# Side-chain changes in a minibinder against a Margulisiibacteriota toxin

The target is a toxin from unclassified Candidatus Margulisiibacteriota, possibly a single domain of it.

Target sequence: MKYTFSTHFLERLEERNISIEDVAALVYGEVDTIIVPSKTDEEIYLRLGFIRGKGLAVIVNRVTGVLVTVRRMRTNEERLF

Starting binder sequence: ELERAIRELVELLASGMPREEKERRFREIISRYPEEIAEHLEFIFEIFNRLAEISPEIAARKLEQLRALLQ

Backbone model:
């Protein structure tokens, strides 16, 4: 699936010093991933995975294919693995 | 194979060519790879293009970060 990305996503990517390749690996399934729907927005899901020992979360709009933001995994998300 | 493909992309991004020539060369690179790898490379290429529009300095830092991961 072809994805696009928001300005917000790009800002978080730089701000949080997250590698472009780590995001690509997470998005294209190069690692074991878990998909979690957003509890508050029906169009949003989270893609969670560990890349090089780091837990990452990419927030995706499933309707538009836009990557909305990216961050480190939260402790309660890590427990899903 | 993916790592080799990414190395080719990094060399292209570092080349200093005008954007139009980088796009042409990029299309040549991905034509040699399976669709799965081509999509991965296209994702990276598009992010770099967007970052370069915002700040060439940010794009340069992200490129060096990517290069370091390949070592």
């Amino acid at each position: 699936m072809k994805y696009t990305f928001s300005t917000h996503f790009l800002e978080r990517l730089e701000e949080r010093n997250i590698s472009i390749e780590d995001v690509a690996a997470l998005v294209y399934g190069e690692v074991d991933t878990i998909i979690v729907p957003s509890k508050t927005d029906e169009e949003i899901y989270l893609r969670l995975g560990f890349i090089r020992g780091k837990g990452l979360a990419v927030i995706v709009n499933r309707v538009t294919g836009v990557l909305v933001t990216v961050r480190r995994m939260r402790t309660n998300e890590e427990r899903l693995f | 194979e993916l790592e080799r493909a990414i190395r080719e992309l990094v060399e292209l991004l570092a080349s200093g060519m005008p954007r139009e020539e980088k796009e042409r060369r990029f299309r040549e690179i991905i034509s040699r790879y399976p669709e799965e790898i081509a999509e991965h490379l296209e994702f990276i290429f598009e992010i770099f293009n967007r970052l370069a529009e915002i700040s060439p300095e940010i794009a340069a830092r992200k490129l060096e970060q990517l290069r370091a991961l390949l070592q």

All structures and outcomes are computed rather than measured, with each effect drawn from a comparison of predicted interfaces.

## Helix 3 and its surroundings

The first variant combines H40L and I54E in binder helix 3. H40 hydrogen-bonds to target E21 and rests against A24, while I54 covers target L10. Predicted binding moves downward relative to the starting design, which remains the incumbent, the design on which variants are built until one surpasses it. L40 lies against target A24 and Y28, but E54 only grazes target T7 and L10. A carboxylate probably makes a poor cover for leucine, although the two changes are not separated.

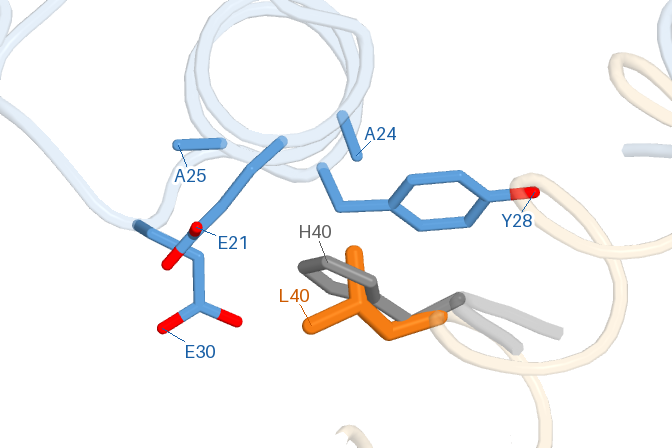
H40L is shown near target E21, A24 and Y28, with the old side chain gray, the new one orange and target residues blue. Dashes in these pictures mark polar contacts in a single prediction; the text follows the consensus of the predictions, so the two can differ.

I44T and L69K alter an isoleucine lying on target I20 and A24 and a helix 4 leucine lying on target R52. The calculations indicate that the pair disfavors complex formation. T44 scarcely reaches its partners. K69 hydrogen-bonds to target S19 and forms a salt bridge with D22, but approaches the target's positive R52 and K54. Thinner nonpolar packing may outweigh the polar gains.

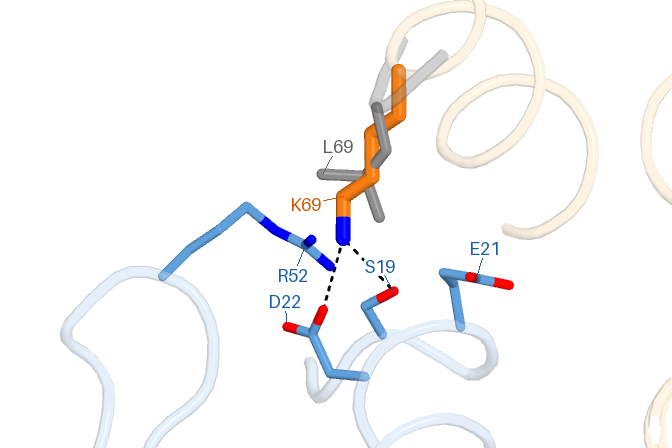
L69K is shown with target S19, E21, D22 and R52.

L2N changes a helix 1 residue with no persistent target contact. In this binder, it is predicted to impair binding. N2 also lacks a stable partner; binder H40 gains a hydrogen bond to target E30, and binder L66 leaves target E21. These shifts do not clearly explain the loss.

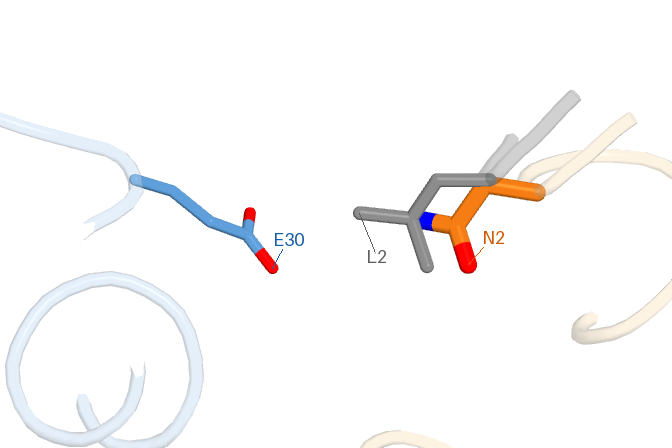
L2N is shown with target E30.

H40E and K62Q replace the histidine beside target E21 and A24 and a helix 4 lysine that hydrogen-bonds to the target backbone at L13 and I18 while touching L13 and I20. The computed result is a large loss relative to the incumbent. E40 meets target A24 and Y28 but sits near the like-charged E30. Q62 bonds to the target backbone at I18 and I20, and binder R50 loses its bond to target F5. Repulsion and removal of the lysine's ammonium group could both contribute.

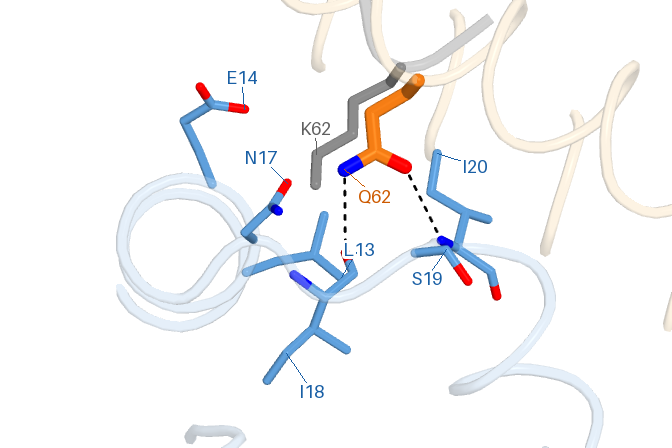
K62Q is shown with target L13, I18 and I20.

E42Y replaces a glutamate that forms a salt bridge with target K2. Per the model, binding moves neither up nor down, and E42 is retained. The tyrosine lies against the same lysine, suggesting that ring packing can substitute for the charge pair.

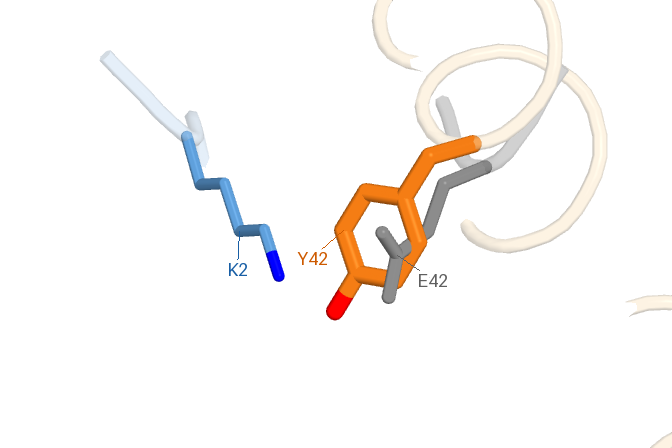
E42Y is shown with target K2.

F43W enlarges a ring surrounded by target F5, V23, A24, V27, Y28 and L67. The calculations indicate that it strongly disfavors complex formation. No reliable binding arrangement emerges, so the new contacts are unknown. The hydrophobic pocket plausibly fits a phenyl ring but not the bulkier indole.

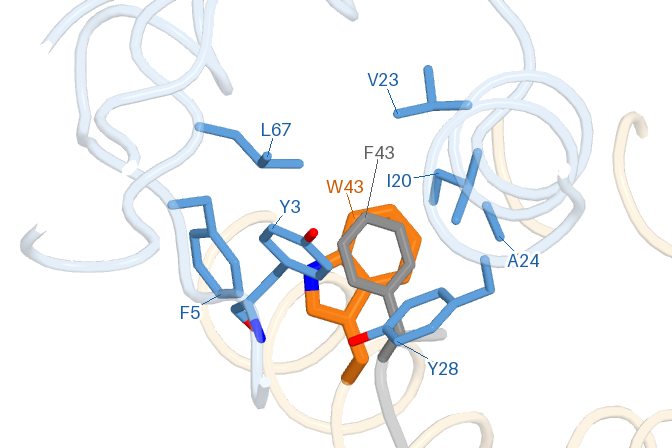
F43W is shown with target F5, V23, A24, Y28 and L67.

I44K puts a charge where isoleucine touches target I20 and A24. Once introduced, it impairs modelled binding. K44 trades those contacts for a salt bridge with target E21, which loses its hydrogen bond to binder H40. As with threonine, the likely cost is poorer coverage of a nonpolar patch.

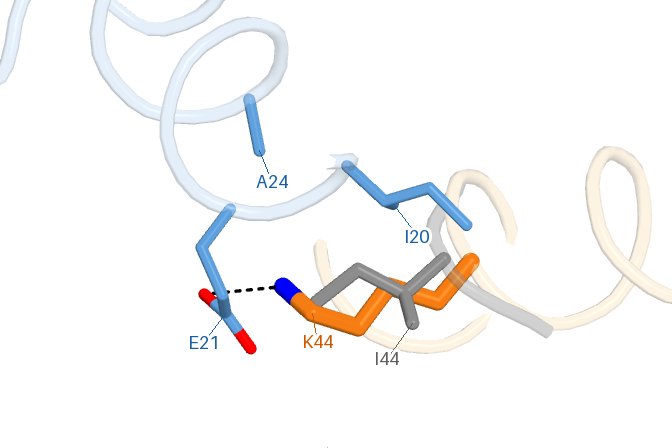
I44K is shown with target I20, E21 and A24.

H40G removes the side chain that contacts target E21 and A24. The prediction is a loss against the incumbent. G40 only brushes target Y28, and binder Q65 separates from target S19. Sparse packing and glycine's flexibility may both matter.

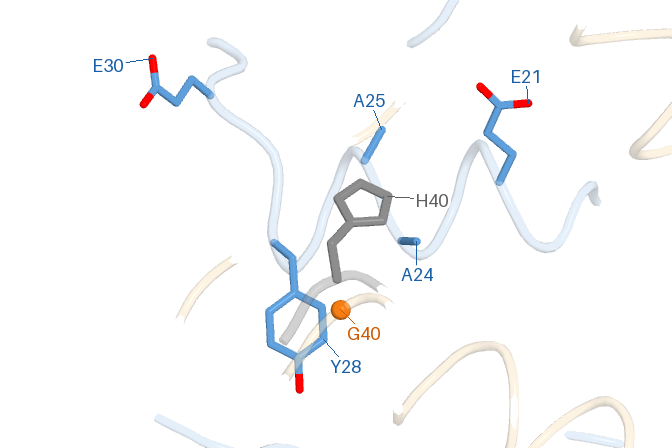
H40G is shown with target E21, A24 and Y28.

L2H again replaces the helix 1 leucine that has no steady target partner. Computed binding moves downward. H2 makes marginal contact with target E30, and binder E39 leaves target Y28. Both replacements of L2 fare worse, so leucine may support the binder's own fold, though the contacts do not establish this.

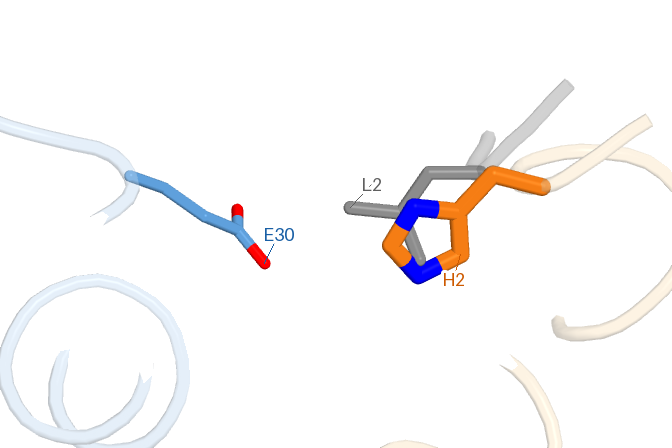
L2H is shown with target E30.

H40P substitutes proline for the histidine on target E21 and A24. The calculations indicate that it favors complex formation, and this variant becomes the incumbent. P40 rests on target Y28, and binder F43 additionally reaches target Y3. The histidine's hydrogen bond is evidently dispensable. Proline's rigid ring, early in helix 3, may help seat the neighboring phenylalanine.

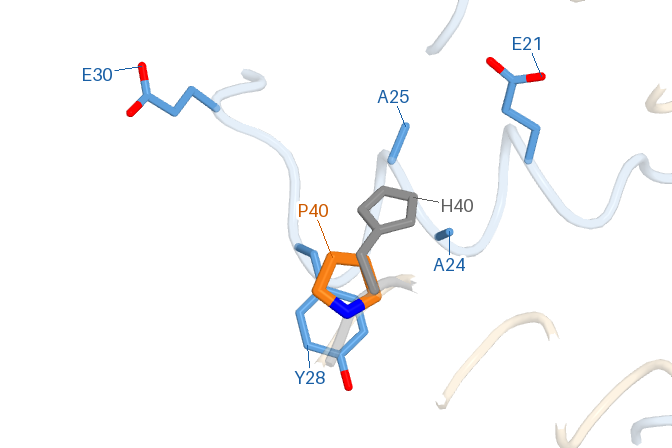
H40P is shown with target E21, A24 and Y28.

## Helices 1 and 4 along the polar edge

E39D and K62P shorten a glutamate lying on target Y28 and replace the lysine bonded to the target backbone at L13 and I18. Together they are predicted to impair binding severely. The model cannot place the binder with confidence. Proline cannot donate the lysine's hydrogen bonds and may distort helix 4, although D39 could share responsibility.

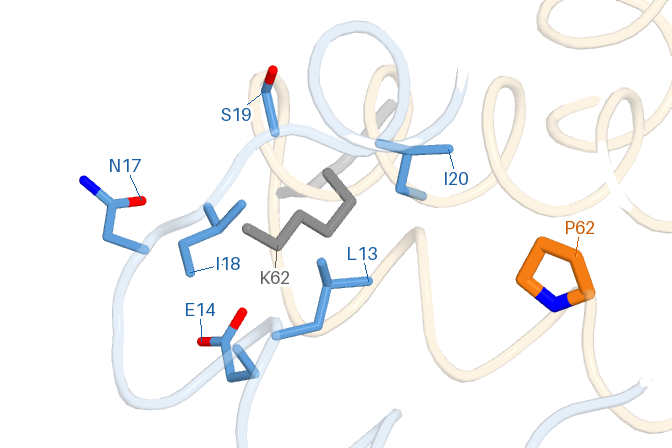
K62P is laid onto the earlier design's pose, beside target L13, I18 and I20.

I6K changes a helix 1 isoleucine without a lasting target contact. The result for predicted binding is parity with the incumbent, so I6 stays. K6 forms salt bridges with target E21 and E30, whose benefit may be offset by the cost of desolvating and ordering the charged groups.

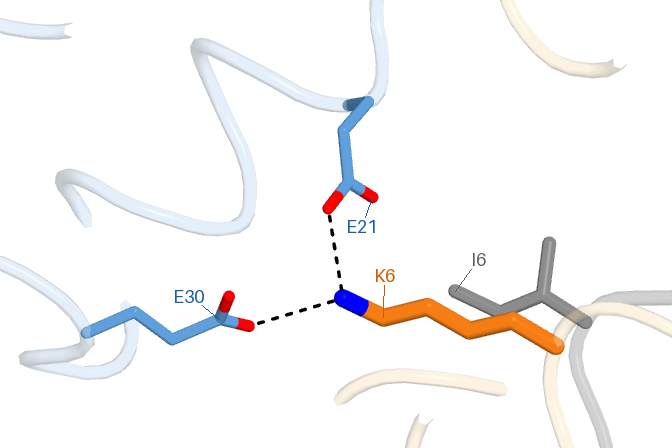
I6K is shown with target E21 and E30.

K62Y exchanges only the lysine that engages target L13, I18 and I20. Per the model, binding moves sharply downward. The complex has no dependable geometry. Tyrosine probably cannot mimic a slender chain that delivers a positive charge to backbone carbonyls, a feature that glutamine and proline also lack.

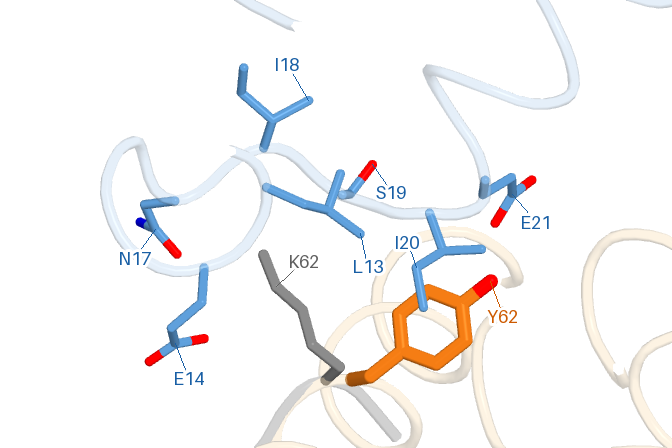
K62Y is laid onto the earlier design's pose, beside target L13, I18 and I20.

## The adjoining faces of helices 3 and 4

I47A and L69R shrink a residue touching target F5 and I20 and replace the leucine against target R52. The calculations indicate that the pair favors complex formation, and both changes are carried forward. A47 keeps both partners. R69 hydrogen-bonds to target S19 and forms a salt bridge with E21, while lying against R52 despite their like charges. Binder K62 loses its bond to target L13 and its contact with I20. A closer fit at alanine or the arginine's polar contacts could account for the gain; neither is tested alone.

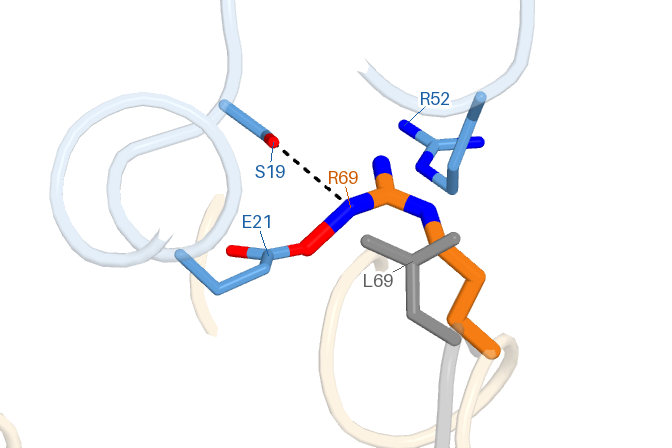
L69R is shown with target S19, E21 and R52.

I58G deletes a helix 4 side chain that leans on target E14. In this binder it improves predicted binding, giving a new incumbent. G58 hardly meets that glutamate, but binder K62 recovers its bond to target L13 and its contact with I20, while binder R69 loses its bond to target S19. Removing bulk may let the lysine settle more closely.

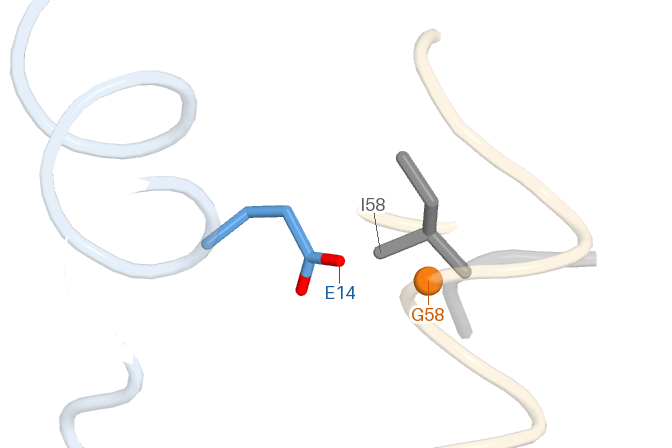
I58G is shown with target E14.

L66N replaces a leucine lying against target E21. The computed result is a large loss in binding. N66 hydrogen-bonds to that glutamate, but the salt bridge to it from binder R69 disappears. The new bond appears to be poor compensation for nonpolar packing and a charge pair.

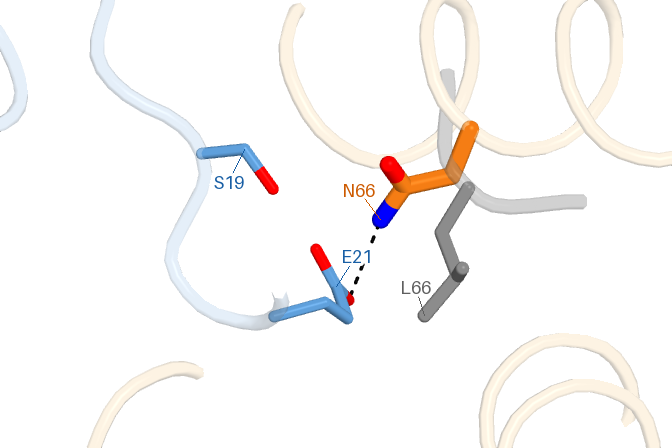
L66N is shown with target S19 and E21.

L41I and R50A change a leucine with no regular target contact and an arginine that bonds to the backbone of target F5 and touches F5 and L10. Modelled binding stays about level, and neither change is kept. I41 remains without a partner, and A50 retains only target L10. The arginine's bond seems to contribute little, unless L41I masks its loss.

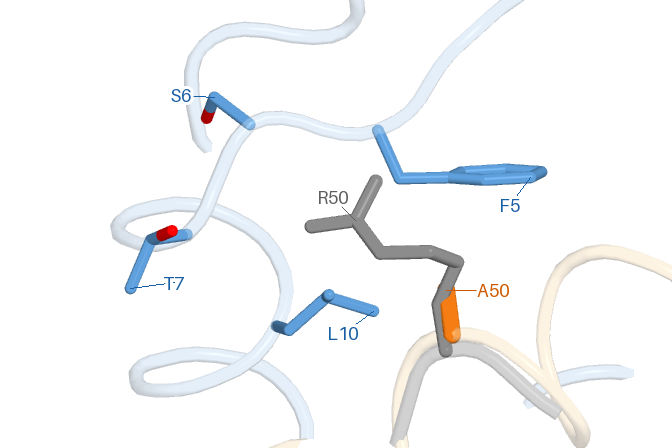
R50A is shown with target F5, S6, T7 and L10.

L51F and G58I enlarge the leucine on target L10 and restore isoleucine where glycine skims target E14. The calculations indicate that the pair strongly disfavors complex formation. F51 reaches target L10 and L13, and I58 again meets target E14. However, binder F43, I44 and K62 lose packing against target V27, I20 and L13, respectively. Added bulk may displace these central residues; because G58I reverses an earlier gain, the role of F51 is uncertain.

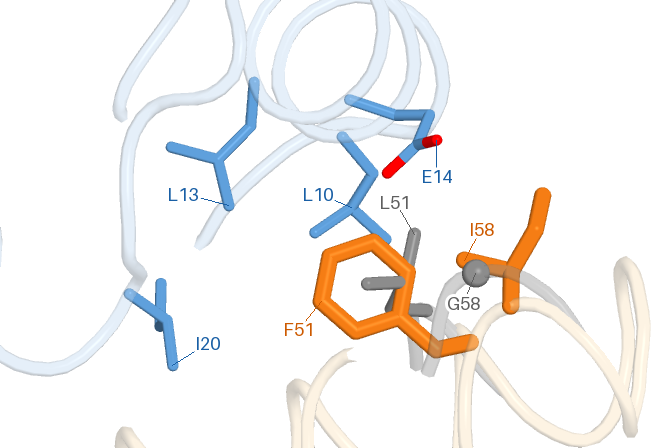
L51F and G58I are shown with target L10, L13, E14 and I20.

## The interface as a whole

The best design carries H40P, I47A, I58G and L69R. It has a confidently modelled interface and is predicted to bind far better than the starting design.

Final binder sequence: ELERAIRELVELLASGMPREEKERRFREIISRYPEEIAEPLEFIFEAFNRLAEISPEGAARKLEQLRARLQ

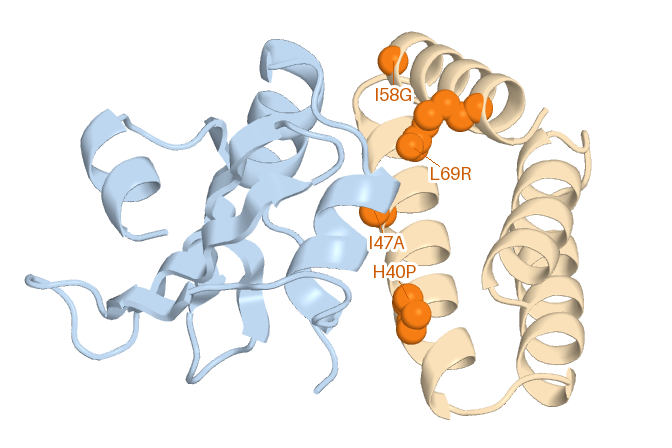
The final complex is shown with the target pale blue, the binder pale orange and side chains that differ from the start as orange spheres.

The predictions favor a nonpolar helix 3 face, with binder F43 in the pocket lined by target Y3, F5, V23, A24, V27, Y28 and L67, and binder I44 over target I20 and A24. Proline is the best residue tried at binder position 40, beside target Y28. On helix 4, they favor K62 reaching the target backbone at L13 and I18, glycine at 58, and L66 against target E21. A small residue at 47 and arginine at 69 are supported as a pair, with the arginine ultimately bridging to target E21 and D22.

The predictions argue against enlarging binder F43, replacing K62 or L2, placing polar side chains at 44 or 66, and adding bulk at 51 and 58 together. Binder positions 6 and 42, and probably 41 and 50, are more tolerant. A new salt bridge or hydrogen bond does not by itself raise predicted affinity, particularly when it costs nonpolar packing.